Our starting design is a helical minibinder of 93 residues, sitting across the strands of its target, S-adenosylmethionine decarboxylase proenzyme from unclassified Armatimonadota. Every structure and binding outcome we discuss is computed, and none is measured.

The target sequence: MGSHLLVELYGCDGRSLEQEAFVRDAMVEAAKRSNASVVTDSFHEFKPYGVSGAVIIQESHFTIHTWPEHGYAAIDLFYCSSTVAVDEAVRTLQQRFGAARTSYLLVRRGLQGEVER

The starting design: SAARREALAIIRDPRWHKAAESVPLSSVERVRELGEALVDFVDDPNDNIRGRAFVILIILVKKAEKAPPEVQRLLHELHRRAFEVAMAWRRRQ

Predicted starting complex, target first:
Amino acid sequence: MGSHLLVELYGCDGRSLEQEAFVRDAMVEAAKRSNASVVTDSFHEFKPYGVSGAVIIQESHFTIHTWPEHGYAAIDLFYCSSTVAVDEAVRTLQQRFGAARTSYLLVRRGLQGEVER
Amino acid sequence: SAARREALAIIRDPRWHKAAESVPLSSVERVRELGEALVDFVDDPNDNIRGRAFVILIILVKKAEKAPPEVQRLLHELHRRAFEVAMAWRRRQ
Repeated sequence: MGSHLLVELYGCDGRSLEQEAFVRDAMVEAAKRSNASVVTDSFHEFKPYGVSGAVIIQESHFTIHTWPEHGYAAIDLFYCSSTVAVDEAVRTLQQRFGAARTSYLLVRRGLQGEVER
Repeated sequence: SAARREALAIIRDPRWHKAAESVPLSSVERVRELGEALVDFVDDPNDNIRGRAFVILIILVKKAEKAPPEVQRLLHELHRRAFEVAMAWRRRQ
């Protein structure tokens, strides 16, 4: 049984969003800080700009797609265990990418919210 | 179709990410068939199917870095198409 949190980051630092290594490290850190058990990851740069990637955790995964030219990232947090502190993952990503505004939607449970910095 | 059944077998595998890493990239036609089925699944109503289908495509694009150029181009195109499907899905939520 799993949960899916859609996360949108706005007003991010474009330089951070275009660097594959930075994006990968931020996503892996977010997974670890959420108490998820990281299995592996896969990230790559897209032309002309942007990074797409996934961190695979024990029973699920986190994904990100970035648009550096818009300061925007679309993130999906899939998780199964109640021990995954998904709020810690979001907080980590907000900080690492310098997001000015964050919004989220918990799919299939109807929870919606918006967080500004 | 056989490609659709193959894609779903990977998606539903308990070790789906390892199954994805084991996909042979030697036949452009086989990769295209599997990849197009995966693109279709990126719009699936089931969360697990939808999410895993997209991550499998990411894994295949990364694996393709060591594949012939025509396989690389194919998987980059399929991933771009899947990305557009996934973003359209997000906008509908």

From the binder's second helix, Trp16 and His17 rest on target Ile56. Its fourth helix lays Phe54, Val55, Ile58 and Val61 against the strands. Its fifth brings Phe83 and Met87 to target Trp67, Trp89 to target Leu6, and Arg90 to target Glu8 and Asp76.

Each step makes replacements in the binder and is judged against the parent sequence, meaning the best design so far.

## Step 1: Val55

We begin with tyrosine in place of Val55, which rests against target Ala54, Ile56 and His61. If this replacement were made, binding would probably be severely compromised. No reliable bound arrangement emerges, perhaps because the ring needs more room than the site offers. We keep valine.

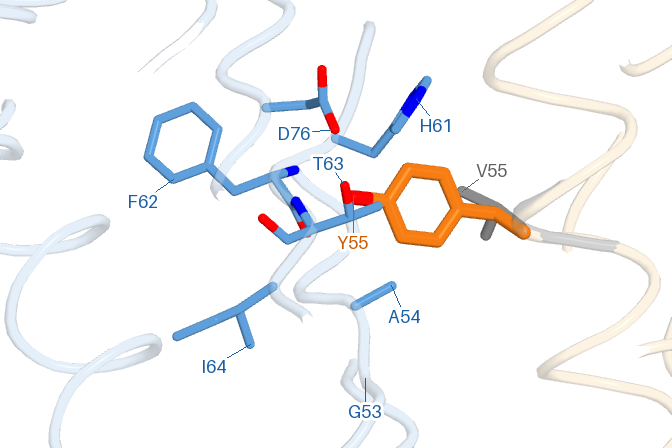
Tyrosine in place of Val55, overlaid on the parent's pose near target Ala54, His61 and Thr63, with the old side chain gray, the new orange and target residues blue. The close-ups each come from a single predicted structure, whose polar contacts are dashed; the text goes by what most predictions agree on, which may be fewer bonds.

## Step 2: Arg90

Next comes valine in place of Arg90. On the target, this arginine touches Leu6 and Ala74, hydrogen bonds to the backbone of Val7 and Ile75, and forms salt bridges with Glu8 and Asp76. Were the binder to take on valine, the predicted result would be a large loss of binding. Valine makes no lasting contact, and presumably lacks both the reach and the charge for that network. Arginine stays.

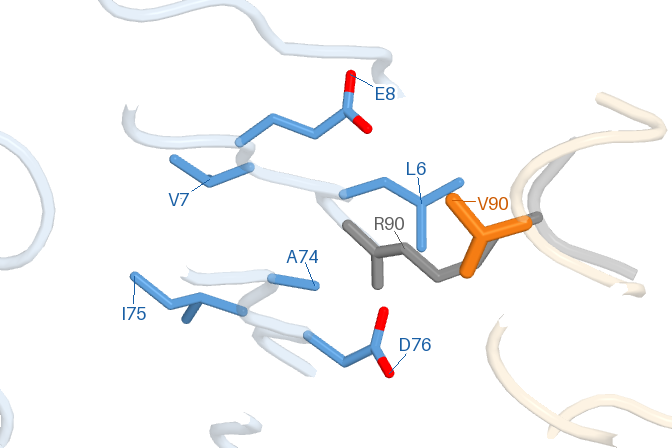
Valine in place of Arg90, beside target Leu6, Glu8 and Asp76.

## Step 3: Gly51

Now consider phenylalanine in place of Gly51, where the fourth helix grazes target His61 and Phe78. The computed binding call is a loss. The ring meets both, plus target His4 and Asp76, but the binder shifts, and its Trp89 and Gln93 leave target Leu6. Extra bulk here seems to cost contacts elsewhere, so we keep glycine.

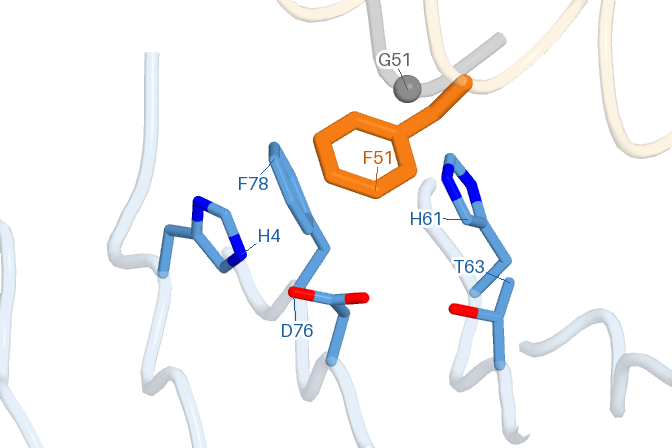
Phenylalanine in place of Gly51, among target His4, His61, Asp76 and Phe78.

## Step 4: Glu21 and Arg90

Here we have isoleucine in place of Glu21, a second-helix residue with no stable partner, and methionine in place of the salt-bridging Arg90. If these were made, binding would probably be badly compromised. Isoleucine finds no partner either, and methionine touches only target Ala74. The likely cause is that a neutral chain, even a long one, cannot supply arginine's polar bonds. Neither is kept.

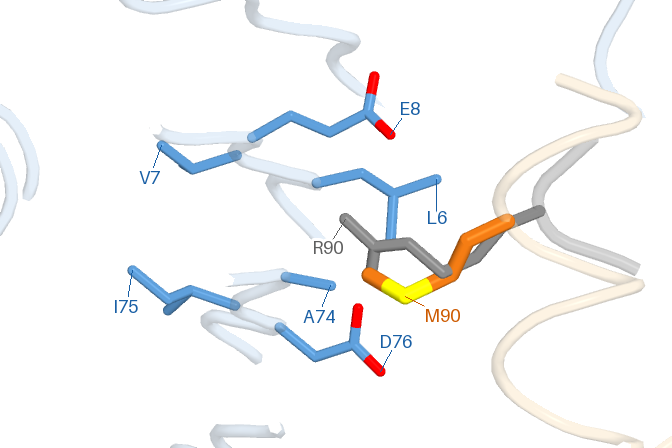
Methionine in place of Arg90, near target Glu8, Ala74 and Asp76.

## Step 5: Phe83

What about tyrosine in place of Phe83, which leans on target His65 and Trp67? Were the binder to take it on, we would expect essentially no change in binding. Tyrosine keeps both partners, suggesting that its hydroxyl adds little. The parent sequence stands.

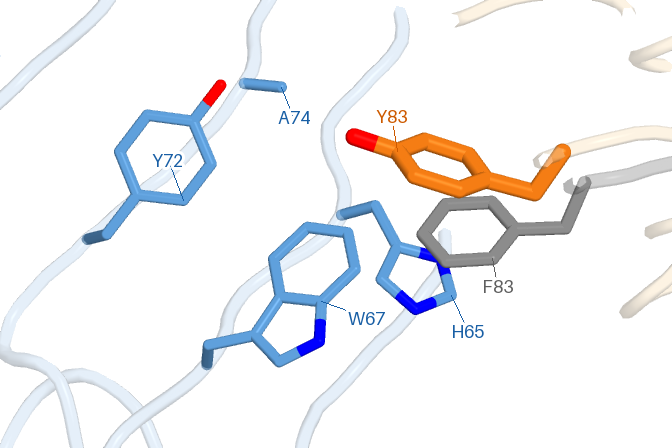
Tyrosine in place of Phe83, beside target His65 and Trp67.

## Step 6: Met87 and Arg90

We now pair aspartate in place of Met87, which lies against target Trp67 and Ala74, with glutamine in place of Arg90, the partner of target Glu8 and Asp76. The predicted binding call is a large loss. The binder sits differently, with Asp87 at target Phe46 and Gln90 at target His65 and Trp67. Losing a hydrophobic contact and the salt bridges together plausibly unseats it. We discard both.

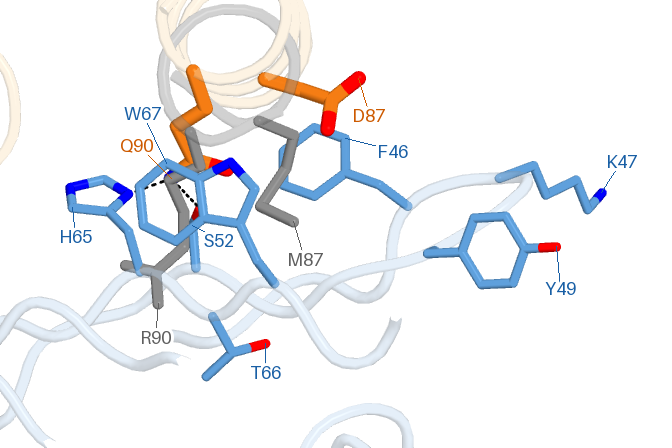
Aspartate in place of Met87 and glutamine in place of Arg90, with the parent overlaid on the new pose near target Phe46, His65 and Trp67.

## Step 7: Arg50 and Arg52

On the fourth helix, take leucine in place of Arg50 and serine in place of Arg52. The arginines brush target His4 and His61, respectively. If both replacements were made, binding would probably be about the same. Leu50 hydrogen bonds through its backbone to target His61, which Ser52 skims. These charges appear dispensable, but the parent sequence stays.

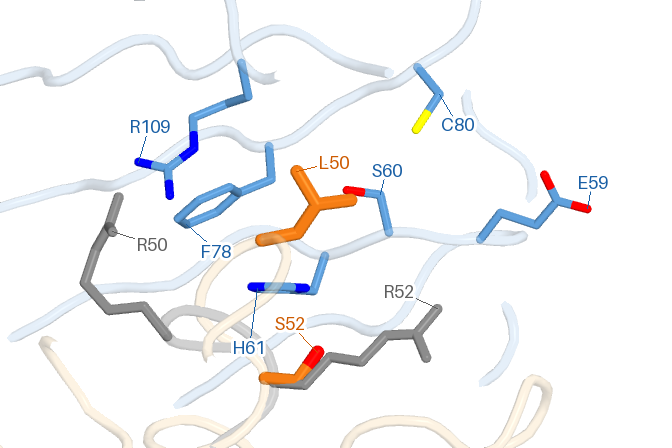
Leucine in place of Arg50 and serine in place of Arg52, with the parent overlaid on the new pose near target His61 and Phe78.

## Step 8: Lys62 and Trp89

This step puts methionine in place of both Lys62 and Trp89. The lysine, on the fourth helix, lightly meets target Glu20, Ser42 and Phe43, while the tryptophan covers target His4, Leu6 and Val107. Were the binder to accept both, the modelled result would be a large loss of binding. It has no dependable placement, so contacts cannot tell us which replacement is responsible. We keep neither.

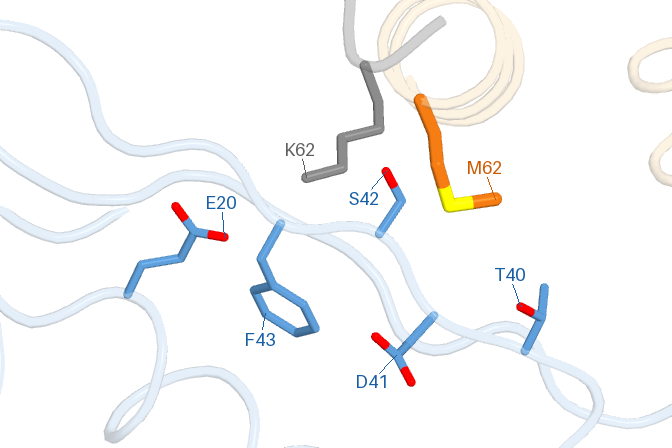
Methionine in place of Lys62, near target Glu20, Ser42 and Phe43.

## Step 9: His17 and Gln93

Next are isoleucine in place of His17, which touches target Val39 and Ile56, and methionine in place of the terminal Gln93, which touches target Leu6. The computed call is a large loss of binding. Isoleucine retains only target Ile56. Methionine reaches target Leu6 and Val107, while binder Trp89 loses target His4 and Leu6. Methionine may compete with tryptophan for that surface, though neither replacement is tested alone. Both are dropped.

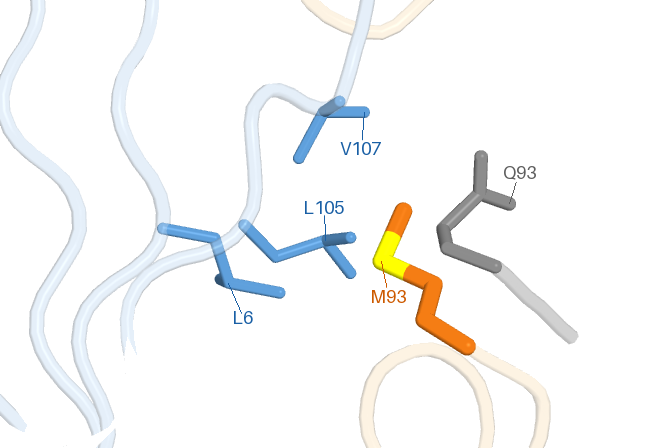
Methionine in place of Gln93, beside target Leu6, Leu105 and Val107.

## Step 10: Trp16 and Val55

Now we try glutamine in place of Trp16 and histidine in place of Val55, two residues that share target Ile56. If these were made, binding would probably be greatly weakened. The binder finds no convincing position. Crowding at position 55 would fit the tyrosine result, but losing the tryptophan could also matter. The parent sequence stands.

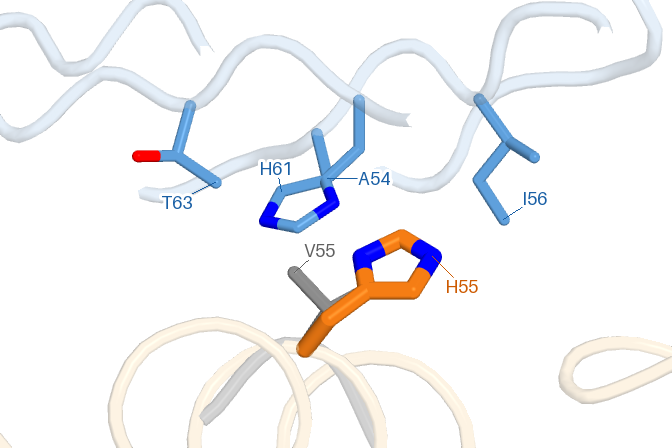
Histidine in place of Val55, overlaid on the parent's pose near target Ala54, Ile56 and His61.

## Step 11: Met87

Consider glycine in place of Met87, the neighbor of target Trp67 and Ala74. Were the binder to take on glycine, the expected result would be a loss of binding. The position loses its hold on the target, and the binder shifts. Glycine probably leaves a gap and may also loosen the helix. Methionine stays.

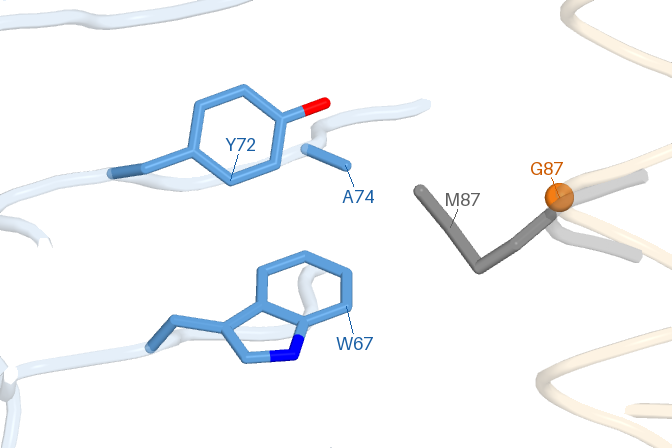
Glycine in place of Met87, near target Trp67, Tyr72 and Ala74.

## Step 12: Asp47

Here is glutamate in place of Asp47, a fourth-helix residue that skims target His4, Phe78, Val107 and Arg108. The predicted binding call is no real change. Glutamate only brushes target Gly2, Phe78 and Arg108, so this loose contact seems to accept either acid. We retain aspartate.

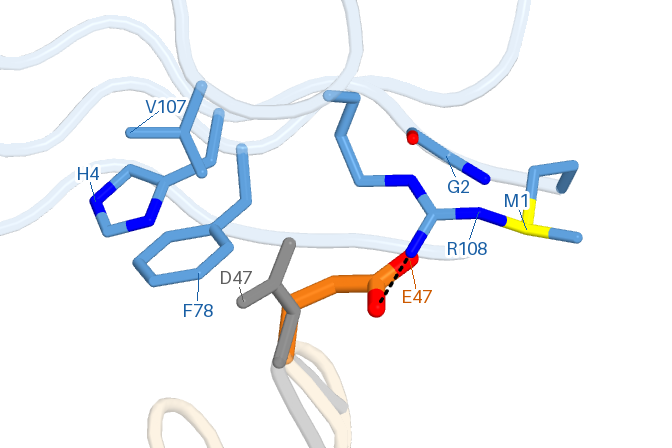
Glutamate in place of Asp47, near target Gly2, Phe78 and Arg108.

## Step 13: Glu21 and Arg90

We next put glutamine in place of both Glu21, which lacks a regular partner, and Arg90, which bridges target Glu8 and Asp76. If this were done, binding would probably be severely compromised. No trustworthy arrangement appears. Glutamine can hydrogen bond but is shorter than arginine and uncharged, making position 90 the likelier cause. Neither carries forward.

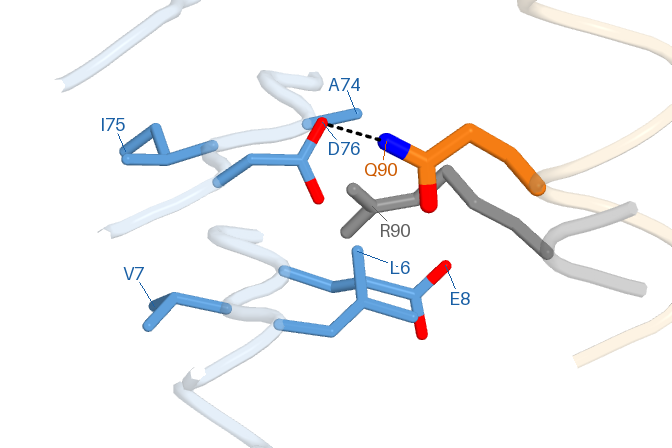
Glutamine in place of Arg90, near target Val7, Glu8 and Asp76.

## Step 14: Asp47 and Arg90

Now take tryptophan in place of Asp47, at the edge of target Phe78, and histidine in place of Arg90, at the target's acidic pair. Were the binder to adopt both, we would predict a large loss of binding. Its placement becomes uncertain. Short, mostly neutral histidine probably cannot stand in for arginine, and tryptophan's bulk may contribute. We drop both.

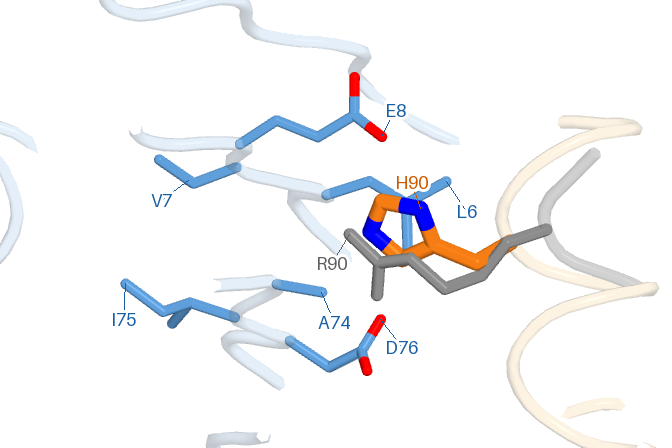
Histidine in place of Arg90, near target Glu8, Ile75 and Asp76.

## Step 15: Val55 and Arg90

This step combines histidine in place of Val55, beside target Ala54, Ile56 and His61, with lysine in place of Arg90, bonded to the target's acids and backbone. The computed binding call is a large loss, with no settled pose. Lysine keeps the charge but lacks arginine's broad hydrogen-bonding group. Since histidine is also suspect, we cannot judge lysine separately. Neither is kept.

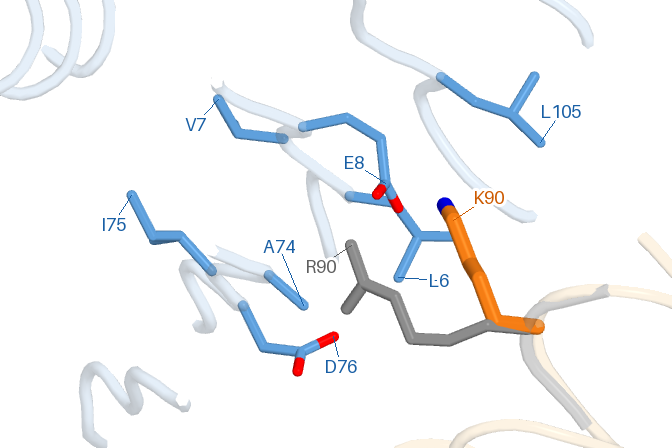
Lysine in place of Arg90, overlaid on the parent's pose near target Glu8 and Asp76.

## Step 16: Phe54

What about tyrosine in place of Phe54, which rests on target His65? If this replacement were made, binding would probably be improved. Tyrosine only grazes target Ser52 and His65. Binder Lys62 gains a hydrogen bond to the backbone of target Phe43, while binder Met87 loses target Ala74. These contacts do not clearly explain the gain. Tyr54 joins the parent sequence.

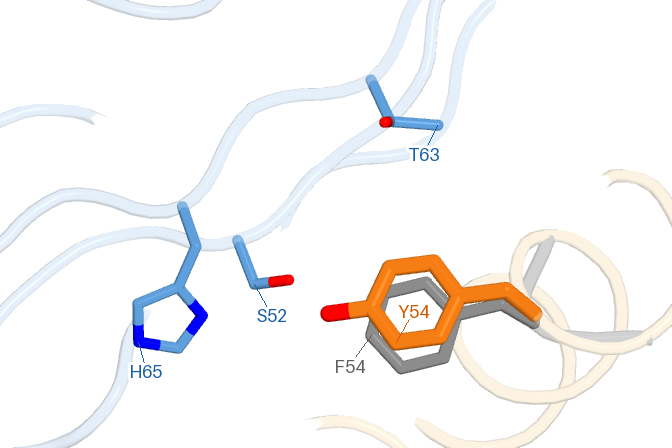
Tyrosine in place of Phe54, beside target Ser52, Thr63 and His65.

## Step 17: Val55 and Phe83

We now try alanine in place of Val55, which meets target Ala54, Ile56 and His61, and valine in place of Phe83, which meets target His65 and Trp67. Were the binder to take on both, the predicted result would be a large improvement in binding. Val83 keeps the ring's partners, and Ala55 makes only light contact. Binder Trp16 and the Gly51 backbone now engage target His61, and binder Tyr54 settles on target Thr63. Smaller side chains may let the helices seat more closely, though neither replacement can claim the credit alone. Both join the parent sequence.

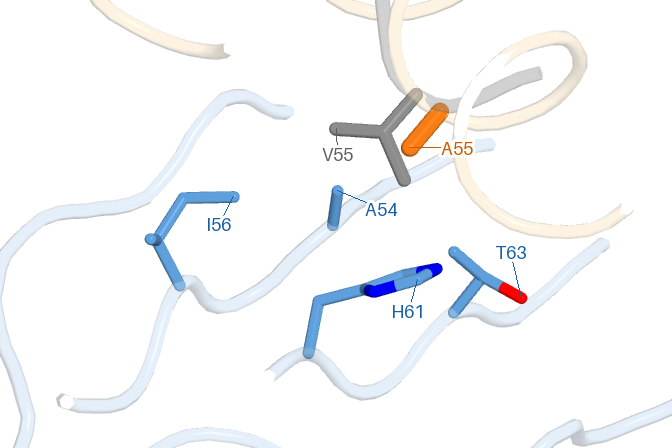
Alanine in place of Val55, among target Ala54, Ile56, His61 and Thr63.

## Step 18: Trp89

Now consider serine in place of Trp89, which spans target His4, Leu6 and Val107. The modelled binding call is a large loss. Serine holds no lasting contact, and binder Lys62 loses its hydrogen bond to target Phe43. A small polar side chain apparently cannot cover this largely hydrophobic patch. Tryptophan stays.

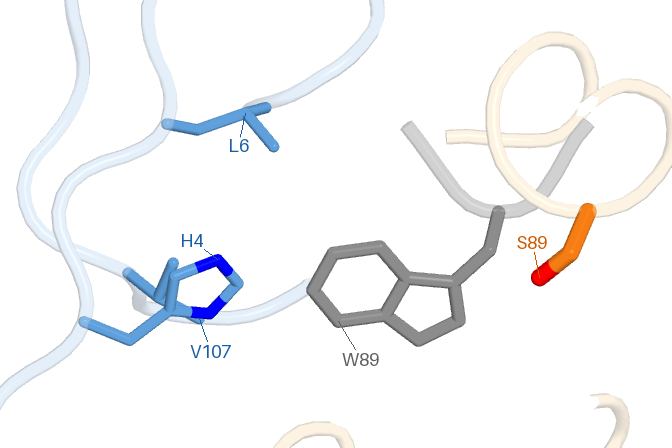
Serine in place of Trp89, beside target His4, Leu6 and Val107.

## What this target wants

The best design comes from step 17, with tyrosine in place of Phe54, alanine in place of Val55 and valine in place of Phe83. It is predicted to bind far better than the start, and its interface is modelled with confidence.

Its sequence: SAARREALAIIRDPRWHKAAESVPLSSVERVRELGEALVDFVDDPNDNIRGRAYAILIILVKKAEKAPPEVQRLLHELHRRAVEVAMAWRRRQ

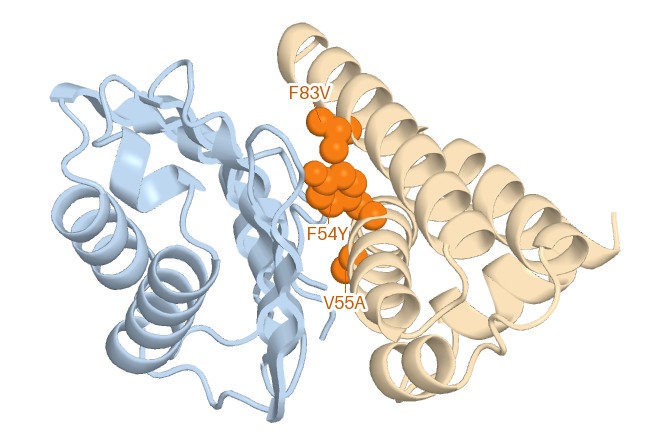
The whole final complex, with the target pale blue, the binder pale orange and side chains that differ from the start as orange spheres.

The predictions favor a binder anchored by its fifth helix. They call for arginine at position 90, to meet target Glu8, Asp76 and the nearby backbone, and a broad tryptophan at 89, over target His4, Leu6 and Val107. Beside target Trp67, they prefer hydrophobic methionine to glycine at binder position 87.

In the middle of the interface, they favor tyrosine at binder position 54 with small neighbors: glycine at 51, and alanine at 55 together with valine at 83. In the final model, binder Trp16 and His17 also hold target Ile56, and binder Lys62 forms a salt bridge with target Glu20, though no step tests these individually. Binder positions 47, 50 and 52 appear more forgiving.

The predictions argue against rings at binder positions 51 and 55, against stripping the bulk from 87 or 89, and against giving up Arg90. They favor keeping those anchors while leaving the fourth helix room to lie against the target's strands.